Antibody Variants Against YcgZ

The target is the two-component-system connector protein YcgZ from Erwinia.

Target sequence: MRQDNFDTQTADMSLYFGAHDAAVPSHQETLGEVVMEILKSGMTVNRQSICAKLLSRLADVSEPDLEKHHHELIAMLFGRES

Starting antibody Fv, numbered sequentially along each chain: VH: QVQLQESGPGLVKPSETLSLTCTVSGFSVSKGVWHWVRQAPGKGLEWLGVITYSGLADYNTPFTSRLTISVDTSKNQFSLKLSSVTAADTAVYYCARISGSELAHWGQGTLVTVSS VL: EIVLTQSPDFQSVTPKEKVTITCRASQSVGTDLHWYQQKPDQSPKLLIKHASTLLSGIPSRFSGSGSGTDFTLTINSLEAEDAATYYCQQTQALPITFGQGTKLEIK

Computed backbone of the complex, before any changes:
């Protein structure tokens, strides 16, 4: 995007979105990591192995946003509530 | 220090429901992943299931029709109900915090006998 | 389901001897294999996590090794207090499963 009006202020789009809060990955990124861990261990990728990895991660996480993140993934995989 | 303690009746009649509660102290139930394991007299360890703090649970295949695990975050407890019990369900029942990191804490276990 | 098969089922051992217990998984579990000690009338106690990581407070005579399907728990110089039943456990996939146990007795 080019505009001659940028001379009134720096209109760099990164300044408007200036938060560097990348502490929580996307669900896709975490599932990708989990699938790769399972594949590297020589184990079949399935619901049972993905759930085991996510439960292990959830048990060790203390940061609230990461806790919620992993719990959301587990909720997609579990077939019923207690 | 995290401590887990099982409680409930030590004797249950056949066909009835076995009900146990695990009381957690020194750690919040809302921060962990909670397990039930049992051990029949003279036998090995058998995993029953797992629950998260919001009530998401998964059960070992033989128990899916009879077992319910639940959580009560207000009391810092989680519970087990096993319906239609038989003598084969006689065991020491343990609650535990089993994870992919340090698992330091099992309850002391409680014997439940299924007998007429 | 991942089956864990321990060997031997039982062993009677003289103090100070080296003891080796094996655990074989029916499928690869990577390093998600853990070892527990259980003494009579007690709950299981975690000794070694992730195949080889010794927990704090566990005597250094205990060690673990292996990855994939074949794992070993070693007690390098058996003490009388090590008389117990030992279980391997995997957490690579649900359901969580345990080996059948290895009972060690002191001669």
């Amino acid at each position: 995007m080019r505009q001659d009006n940028f001379d009134t202020q720096t209109a760099d789009m990164s300044l408007y979105f200036g938060a560097h809060d990348a502490a929580v990955p996307s669900h896709q990124e975490t599932l990708g990591e989990v699938v790769m861990e399972i594949l590297k261990s020589g184990m079949t990728v399935n619901r049972q192995s993905i759930c085991a990895k996510l439960l292990s991660r959830l048990a060790d996480v203390s940061e609230p946003d990461l806790e919620k993140h992993h719990h959301e993934l587990i909720a997609m995989l579990f077939g019923r509530e207690s | 220090q995290v401590q887990l303690q099982e409680s409930g009746p030590g004797l249950v009649k056949p066909s009835e429901t076995l009900s146990l509660t695990c009381t957690v102290s020194g750690f919040s139930v809302s921060k962990g992943v909670w397990h039930w394991v049992r051990q029949a007299p003279g036998k090995g360890l058998e995993w029953l299931g797992v629950i998260t703090y919001s009530g998401l649970a998964d059960y070992n295949t033989p128990f899916t029709s009879r077992l319910t695990i639940s959580v009560d975050t207000s009391k810092n407890q989680f519970s087990l109900k096993l319906s239609s019990v038989t003598a084969a369900d006689t065991a020491v029942y343990y609650c535990a915090r089993i994870s992919g990191s340090e698992l330091a804490h099992w309850g002391q276990g409680t014997l439940v006998t299924v007998s007429s | 389901e991942i089956v864990l098969t321990q060997s031997p089922d039982f062993q009677s051992v003289t103090p100070k001897e080296k003891v080796t217990i094996t655990c074989r998984a029916s499928q690869s579990v990577g390093t998600d294999l853990h070892w527990y000690q259980q003494k009579p009338d007690q709950s299981p106690k975690l000794l070694i996590k992730h195949a080889s990581t010794l927990l704090s407070g566990i005597p250094s005579r205990f060690s673990g090794s292996g990855s994939g399907t074949d794992f070993t728990l070693t007690i390098n110089s058996l003490e009388a207090e090590d008389a117990a039943t030992y279980y391997c456990q995997q957490t690579q996939a649900l359901p969580i499963t345990f080996g059948q146990g290895t009972k060690l007795e002191i001669k």

All structures and changes in binding described here come from a computational model, not from experiment.

Variant 1. What happens if we change heavy-chain Gly55 to Tyr and light-chain Ala93 to Asn? The glycine makes a backbone-to-backbone hydrogen bond with target Ser82, and the alanine rests against target Ser49. Prediction: The variant ranks far lower than the starting design, which remains the current lead. No reliable binding arrangement emerges. Either larger side chain might crowd its site, but their effects cannot be separated.

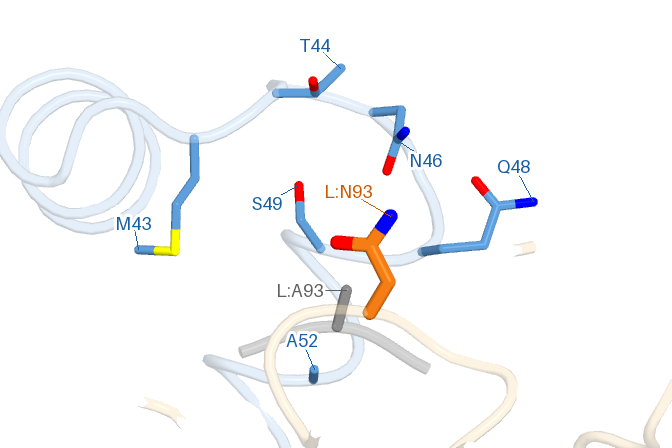
Light-chain Ala93 to Asn, with the old side chain in gray, the new one in orange, and target residues including Gln48, Ser49 and Ala52 in blue. Only one of the repeated predictions is pictured each time, with dashes for its possible hydrogen bonds; some don't hold up in repeat predictions, and the text doesn't count them.

Variant 2. Heavy-chain Ser30 grazes target Glu67, while heavy-chain Leu56 lies against target His71, Ile74, Ala75 and Phe78. What follows from Ser30 to Arg together with Leu56 to Val? Prediction: The rank is essentially unchanged, and neither substitution is kept. Arg30 still only grazes Glu67. Val56 loses His71 but holds the rest of the patch, suggesting that a smaller aliphatic residue can serve here. Light-chain contacts with target Ser41 and Met43 also thin out.

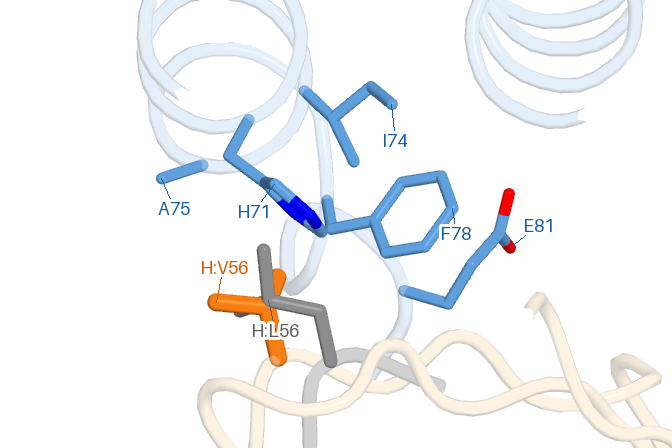
Heavy-chain Leu56 to Val beside target His71, Ile74, Ala75 and Phe78.

Variant 3. How does heavy-chain Leu56 to Asn fare, placing an amide where leucine covers that same patch? Prediction: The effect is strongly negative, and the model cannot place the antibody with confidence. Asparagine is close to leucine in size, so the likely problem is its polarity against a largely hydrophobic surface.

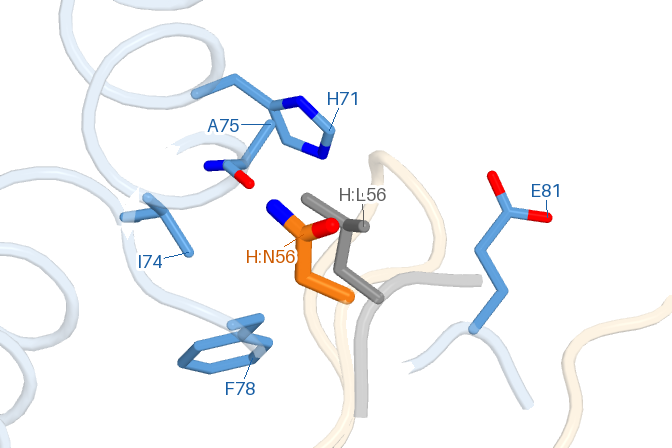
Heavy-chain Leu56 to Asn, overlaid on the earlier design's pose near target Ile74, Ala75 and Phe78.

Variant 4. Heavy-chain Ser54, in CDR-H2, hydrogen-bonds to target His71. What should we expect from Ser54 to Lys? Prediction: This variant is superior by the score and becomes the current lead. Lys54 lies against His71 without the hydrogen bond. Its long methylene chain may offer the ring more useful surface than the small hydroxyl does.

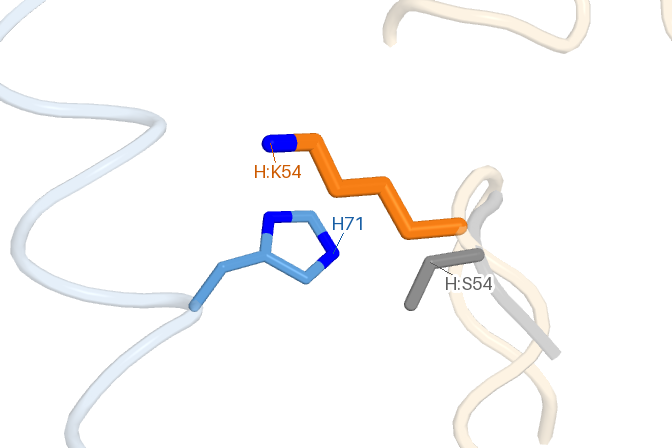
Heavy-chain Ser54 to Lys next to target His71.

Variant 5. In CDR-H3, heavy-chain Ser101 makes only glancing contact with target Ser56. What does Ser101 to Arg do? Prediction: It ranks far below the current lead and yields no dependable complex. The bulky cation may fit poorly near target Lys53, though there are no trustworthy contacts to confirm this.

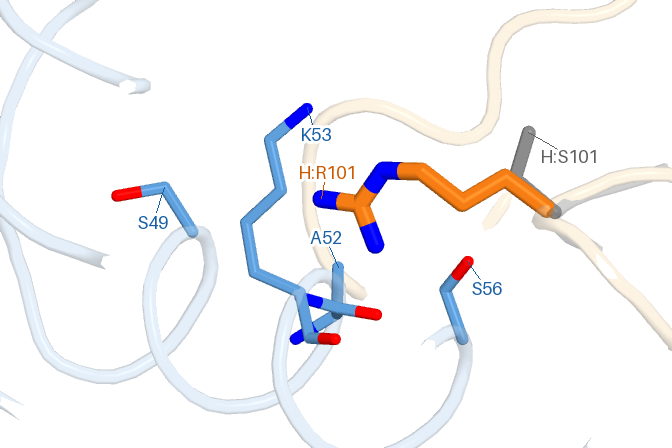
Heavy-chain Ser101 to Arg, superimposed on the earlier design's pose near target Lys53 and Ser56.

Variant 6. Heavy-chain Thr52 nestles against target Leu58 and His71 and hydrogen-bonds to the histidine. How does the site respond to Thr52 to Phe? Prediction: The variant is greatly inferior by the score, and its placement is uncertain. Phenylalanine removes the hydroxyl and adds a large ring, probably spoiling both the hydrogen bond and the fit.

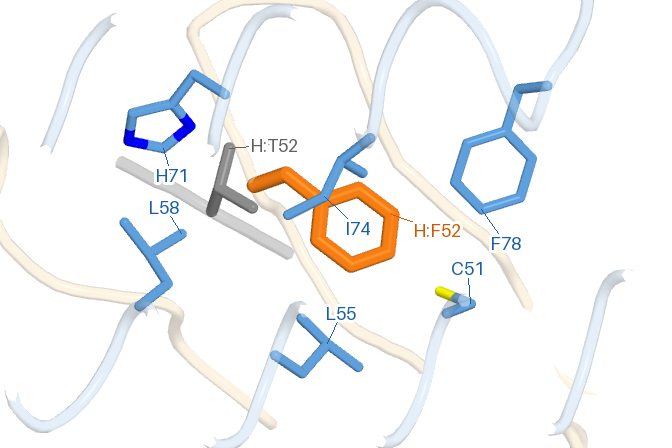
Heavy-chain Thr52 to Phe among target Leu55, Leu58, His71 and Ile74.

Variant 7. What about heavy-chain Lys54 to Gln with light-chain Leu94 to Val? The lysine leans on target His71; the leucine, in CDR-L3, contacts target Ala52 and Leu55 and shares a backbone hydrogen bond with target Gln48. Prediction: The pair ranks much lower. Gln54 both touches and hydrogen-bonds to His71. Val94 keeps the backbone bond but now rests on target Gln48 and Cys51. Heavy-chain Lys31 gains a salt bridge to target Glu67, while heavy-chain Val50, Asp58 and Ile98 lose their respective contacts with target Leu55, Arg47 and Ala59. Uncovering Leu55 is a plausible cost, although neither substitution is tested alone.

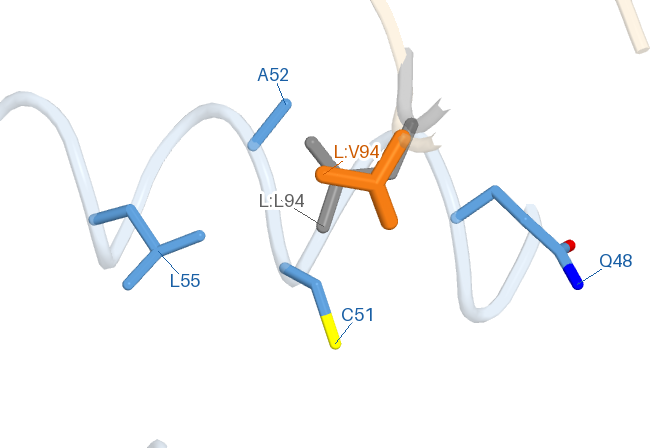
Light-chain Leu94 to Val with target Gln48, Cys51, Ala52 and Leu55.

Variant 8. Suppose we combine heavy-chain Thr52 to Ser with light-chain Ala93 to Leu. Given that the threonine engages target Leu58 and His71, and the alanine now meets target Gln48 and Ser49, which way does the ranking go? Prediction: The effect is large and negative. Leu93 keeps the alanine's partners, but Ser52 trades Leu58 and His71, hydrogen bond included, for target Ala75. The antibody shifts and neighboring contacts rearrange. Threonine's methyl group may help position its hydroxyl, though the added bulk of Leu93 could also cause the movement.

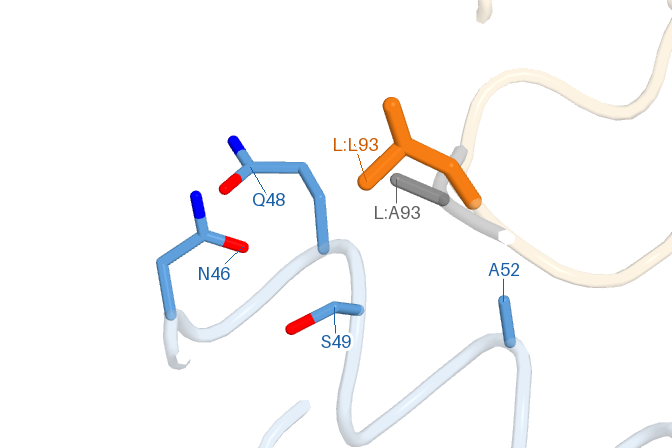
Light-chain Ala93 to Leu near target Gln48 and Ser49.

Variant 9. What comes of heavy-chain Thr52 to Gly plus light-chain Gln27 to Ile? The threonine sits against target Leu58 and His71, whereas the glutamine just brushes target Thr44. Prediction: By the score this variant is far inferior, with no convincing bound structure. Removing the closely fitted threonine side chain seems the likelier cause, but the light-chain substitution may contribute.

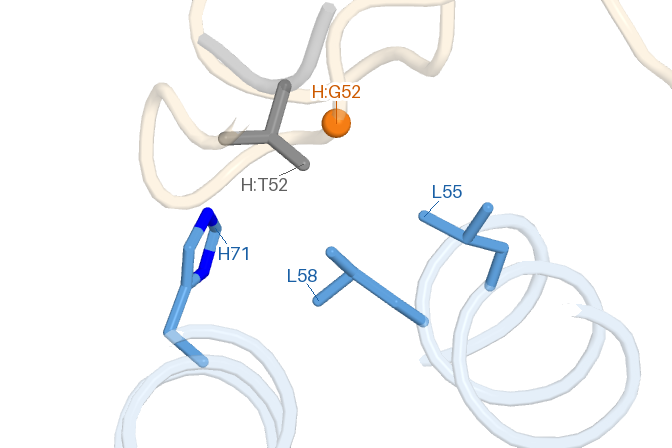
Heavy-chain Thr52 to Gly, laid onto the earlier design's pose with target Leu55, Leu58 and His71.

Variant 10. And heavy-chain Thr52 to Asn alone, which offers an amide where threonine meets target Leu58 and His71? Prediction: It ranks far lower, and the binding geometry is unresolved. Taken with the Phe, Ser and Gly variants, this suggests that the site needs threonine's compact, branched shape as well as a hydrogen-bonding group.

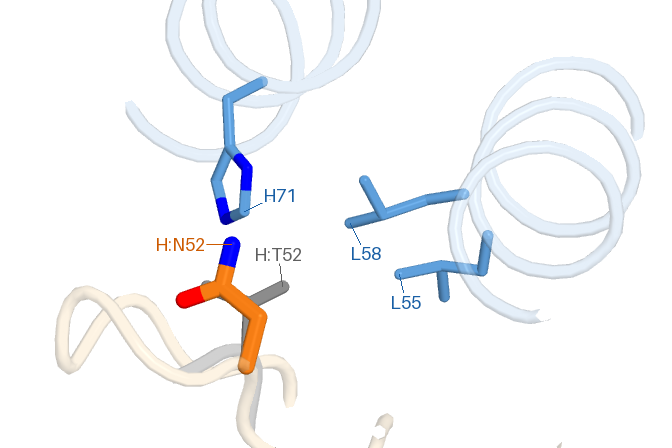
Heavy-chain Thr52 to Asn, overlaid on the earlier design's pose beside target Leu55, Leu58 and His71.

Variant 11. Heavy-chain Ile98, in CDR-H3, presses against target Ala59. What is the effect of Ile98 to Ala? Prediction: The effect is positive, and this variant becomes the current lead, carrying Ala98 alongside Lys54. The alanine scarcely reaches Ala59. Heavy-chain Val50 also loses contact with target Leu55, and heavy-chain Gly100 loses its backbone hydrogen bond to target Ser56. These losses do not explain the gain; relief of crowding is one possibility.

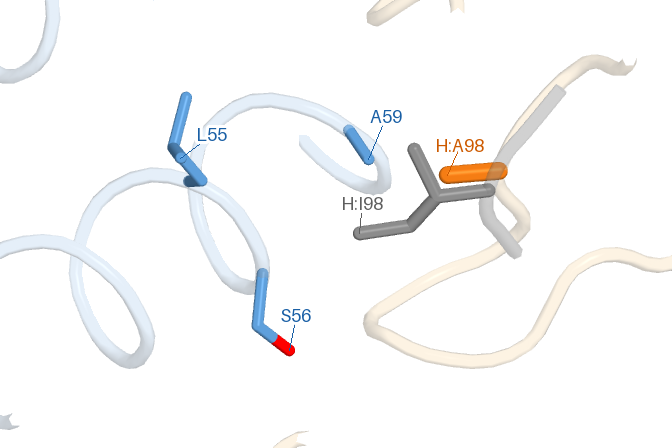
Heavy-chain Ile98 to Ala near target Leu55, Ser56 and Ala59.

Variant 12. Heavy-chain Val33 contacts target Leu58 and Ala59, and light-chain Gly30 skims target Ser41. How do Val33 to Tyr and Gly30 to His fare together? Prediction: They rank far below the current lead, with no well-defined complex. Either ring may need more room than the interface allows, and we cannot tell which is responsible.

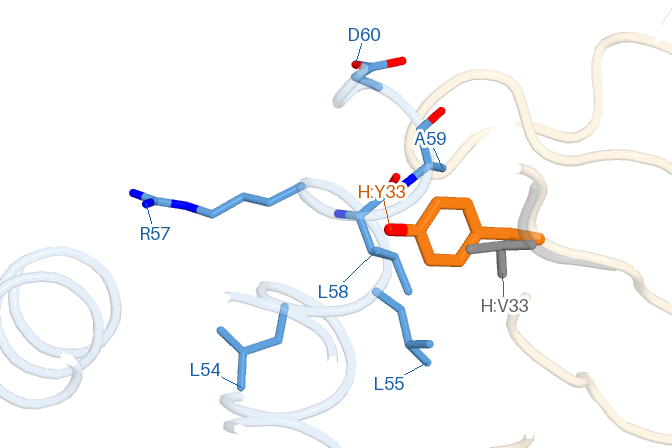
Heavy-chain Val33 to Tyr, superimposed on the earlier design's pose near target Leu55, Leu58 and Ala59.

Variant 13. In the current lead, heavy-chain Gly100 hydrogen-bonds through its backbone to target Asp60. What does Gly100 to Asn bring? Prediction: The result is much inferior by the score. Asn100 lies against Asp60 and hydrogen-bonds to it, but neighboring heavy-chain Ser101 loses its backbone hydrogen bond to target Ser56. Glycine may permit a loop shape that serves both target residues at once.

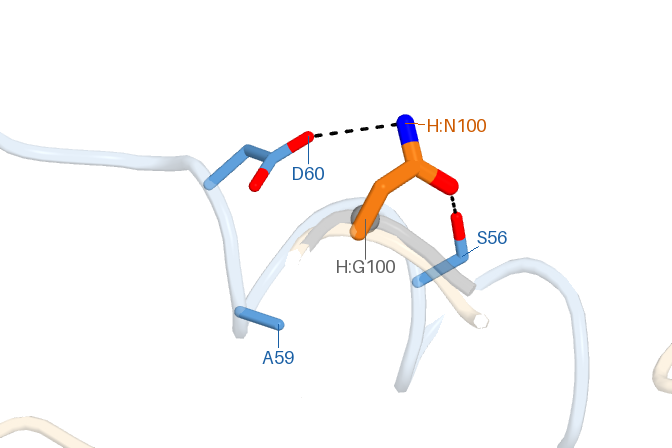
Heavy-chain Gly100 to Asn with target Ser56, Ala59 and Asp60.

Variant 14. Return to heavy-chain Leu56, which spans target His71, Ile74, Ala75 and Phe78. Where does Leu56 to His rank? Prediction: It ranks far lower, and the model finds no credible docking. Like asparagine, histidine is polar and probably suits this patch less well than aliphatic leucine or valine.

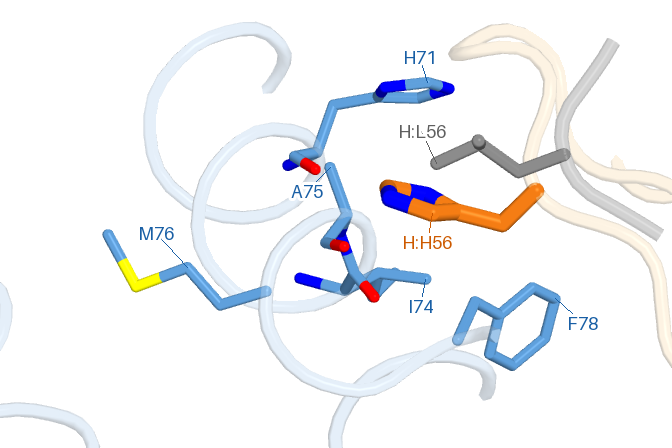
Heavy-chain Leu56 to His, laid onto the earlier design's pose beside target His71, Ile74, Ala75 and Phe78.

Variant 15. Heavy-chain Tyr53 rests on target His71, while light-chain Ile96 has no consistent partner on the target. What happens with Tyr53 to Gly and Ile96 to Tyr? Prediction: The variant ranks higher, and both substitutions join the current lead. Gly53 hardly meets His71, and Tyr96 only brushes target Ala52 and Leu55. The new contacts lie elsewhere: heavy-chain Lys31 forms a salt bridge with target Glu67, heavy-chain Val50 regains Leu55, and light-chain Leu94 reaches target Cys51. Redistributing bulk may let the loops settle more closely, but neither substitution can take the credit alone.

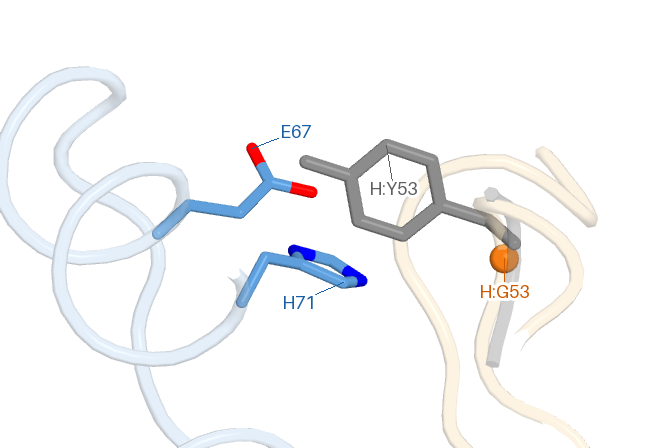
Heavy-chain Tyr53 to Gly near target Glu67 and His71.

Variant 16. Light-chain Asp32 forms a salt bridge with target Lys53. What does lengthening it, Asp32 to Glu, do? Prediction: The effect is roughly neutral, so the current lead keeps aspartate. Glu32 makes the same salt bridge, suggesting that charge matters more here than exact reach.

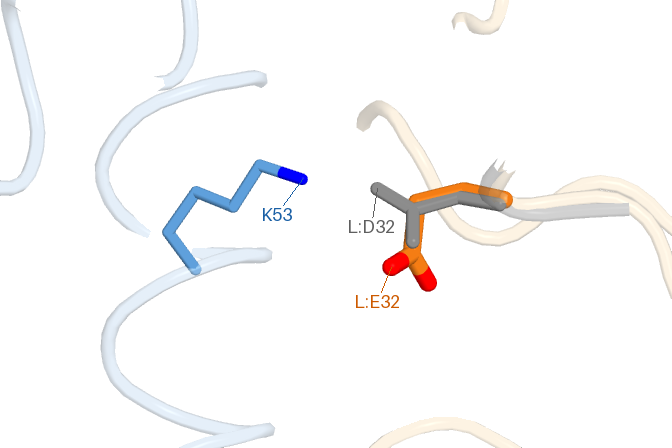
Light-chain Asp32 to Glu beside target Lys53.

Variant 17. How about heavy-chain Asp58 to Asn with light-chain Thr91 to Val? The aspartate forms a salt bridge with target Arg47 and lies against target Phe78; the threonine lightly contacts target Ala52. Prediction: The variant is about level with the current lead and is not carried forward. Asn58 keeps Phe78 but gives up the salt bridge, and Val91 remains marginal at Ala52. Some contacts with target Ser41, Met43 and Leu55 also disappear. The charge at heavy-chain position 58 appears dispensable, at least in this pairing.

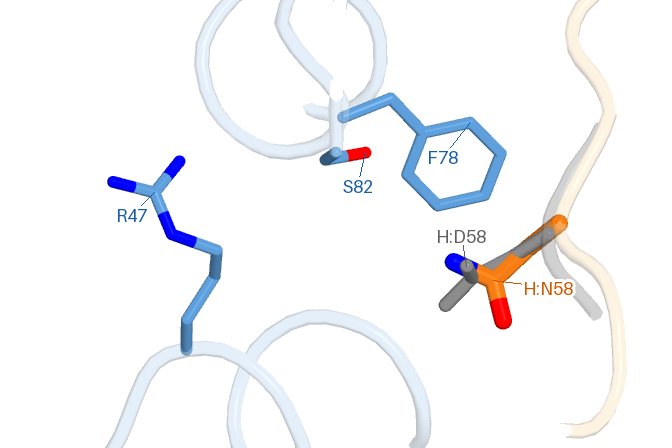
Heavy-chain Asp58 to Asn with target Arg47, Phe78 and Ser82.

The best design overall is variant 15, which ranks far higher than the start and has a confidently predicted interface. It carries heavy-chain Tyr53 to Gly, Ser54 to Lys and Ile98 to Ala, plus light-chain Ile96 to Tyr.

Final sequence: VH: QVQLQESGPGLVKPSETLSLTCTVSGFSVSKGVWHWVRQAPGKGLEWLGVITGKGLADYNTPFTSRLTISVDTSKNQFSLKLSSVTAADTAVYYCARASGSELAHWGQGTLVTVSS VL: EIVLTQSPDFQSVTPKEKVTITCRASQSVGTDLHWYQQKPDQSPKLLIKHASTLLSGIPSRFSGSGSGTDFTLTINSLEAEDAATYYCQQTQALPYTFGQGTKLEIK

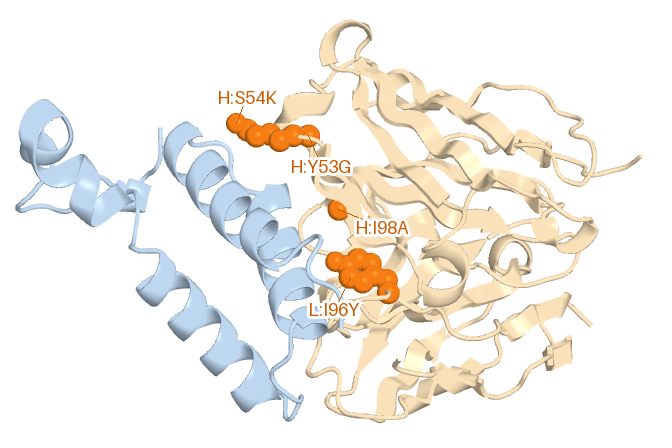
The whole final complex, with the target in pale blue, the antibody in pale orange, and side chains that differ from the start as orange spheres.

What, then, does YcgZ want from a binder? The predictions favor closely fitted, mostly hydrophobic contact along its helices. On the heavy chain, that means threonine at 52 against target Leu58 and His71, an aliphatic residue at 56 over target Ile74, Ala75 and Phe78, and lysine rather than serine at 54. Heavy-chain Val33 and Val50, with light-chain Leu94, cover the helical face running from target Cys51 to Ala59.

Around this core, the favored design supplies polar partners. Heavy-chain Gly100 and Ser101 make backbone hydrogen bonds to target Asp60 and Ser56, and heavy-chain Lys31 pairs with target Glu67. Either acidic residue at light-chain 32 can meet target Lys53, while the salt bridge to target Arg47 seems optional.

The predictions also favor less bulk at heavy-chain 98, and glycine at heavy-chain 53 when paired with tyrosine at light-chain 96. On the heavy chain they disfavor replacing Thr52, putting polar residues at 56, and introducing Asn at 100 or Arg at 101. Tyrosine at heavy-chain 33 or 55 and valine at light-chain 94 also call for caution, although each is tested only alongside another substitution.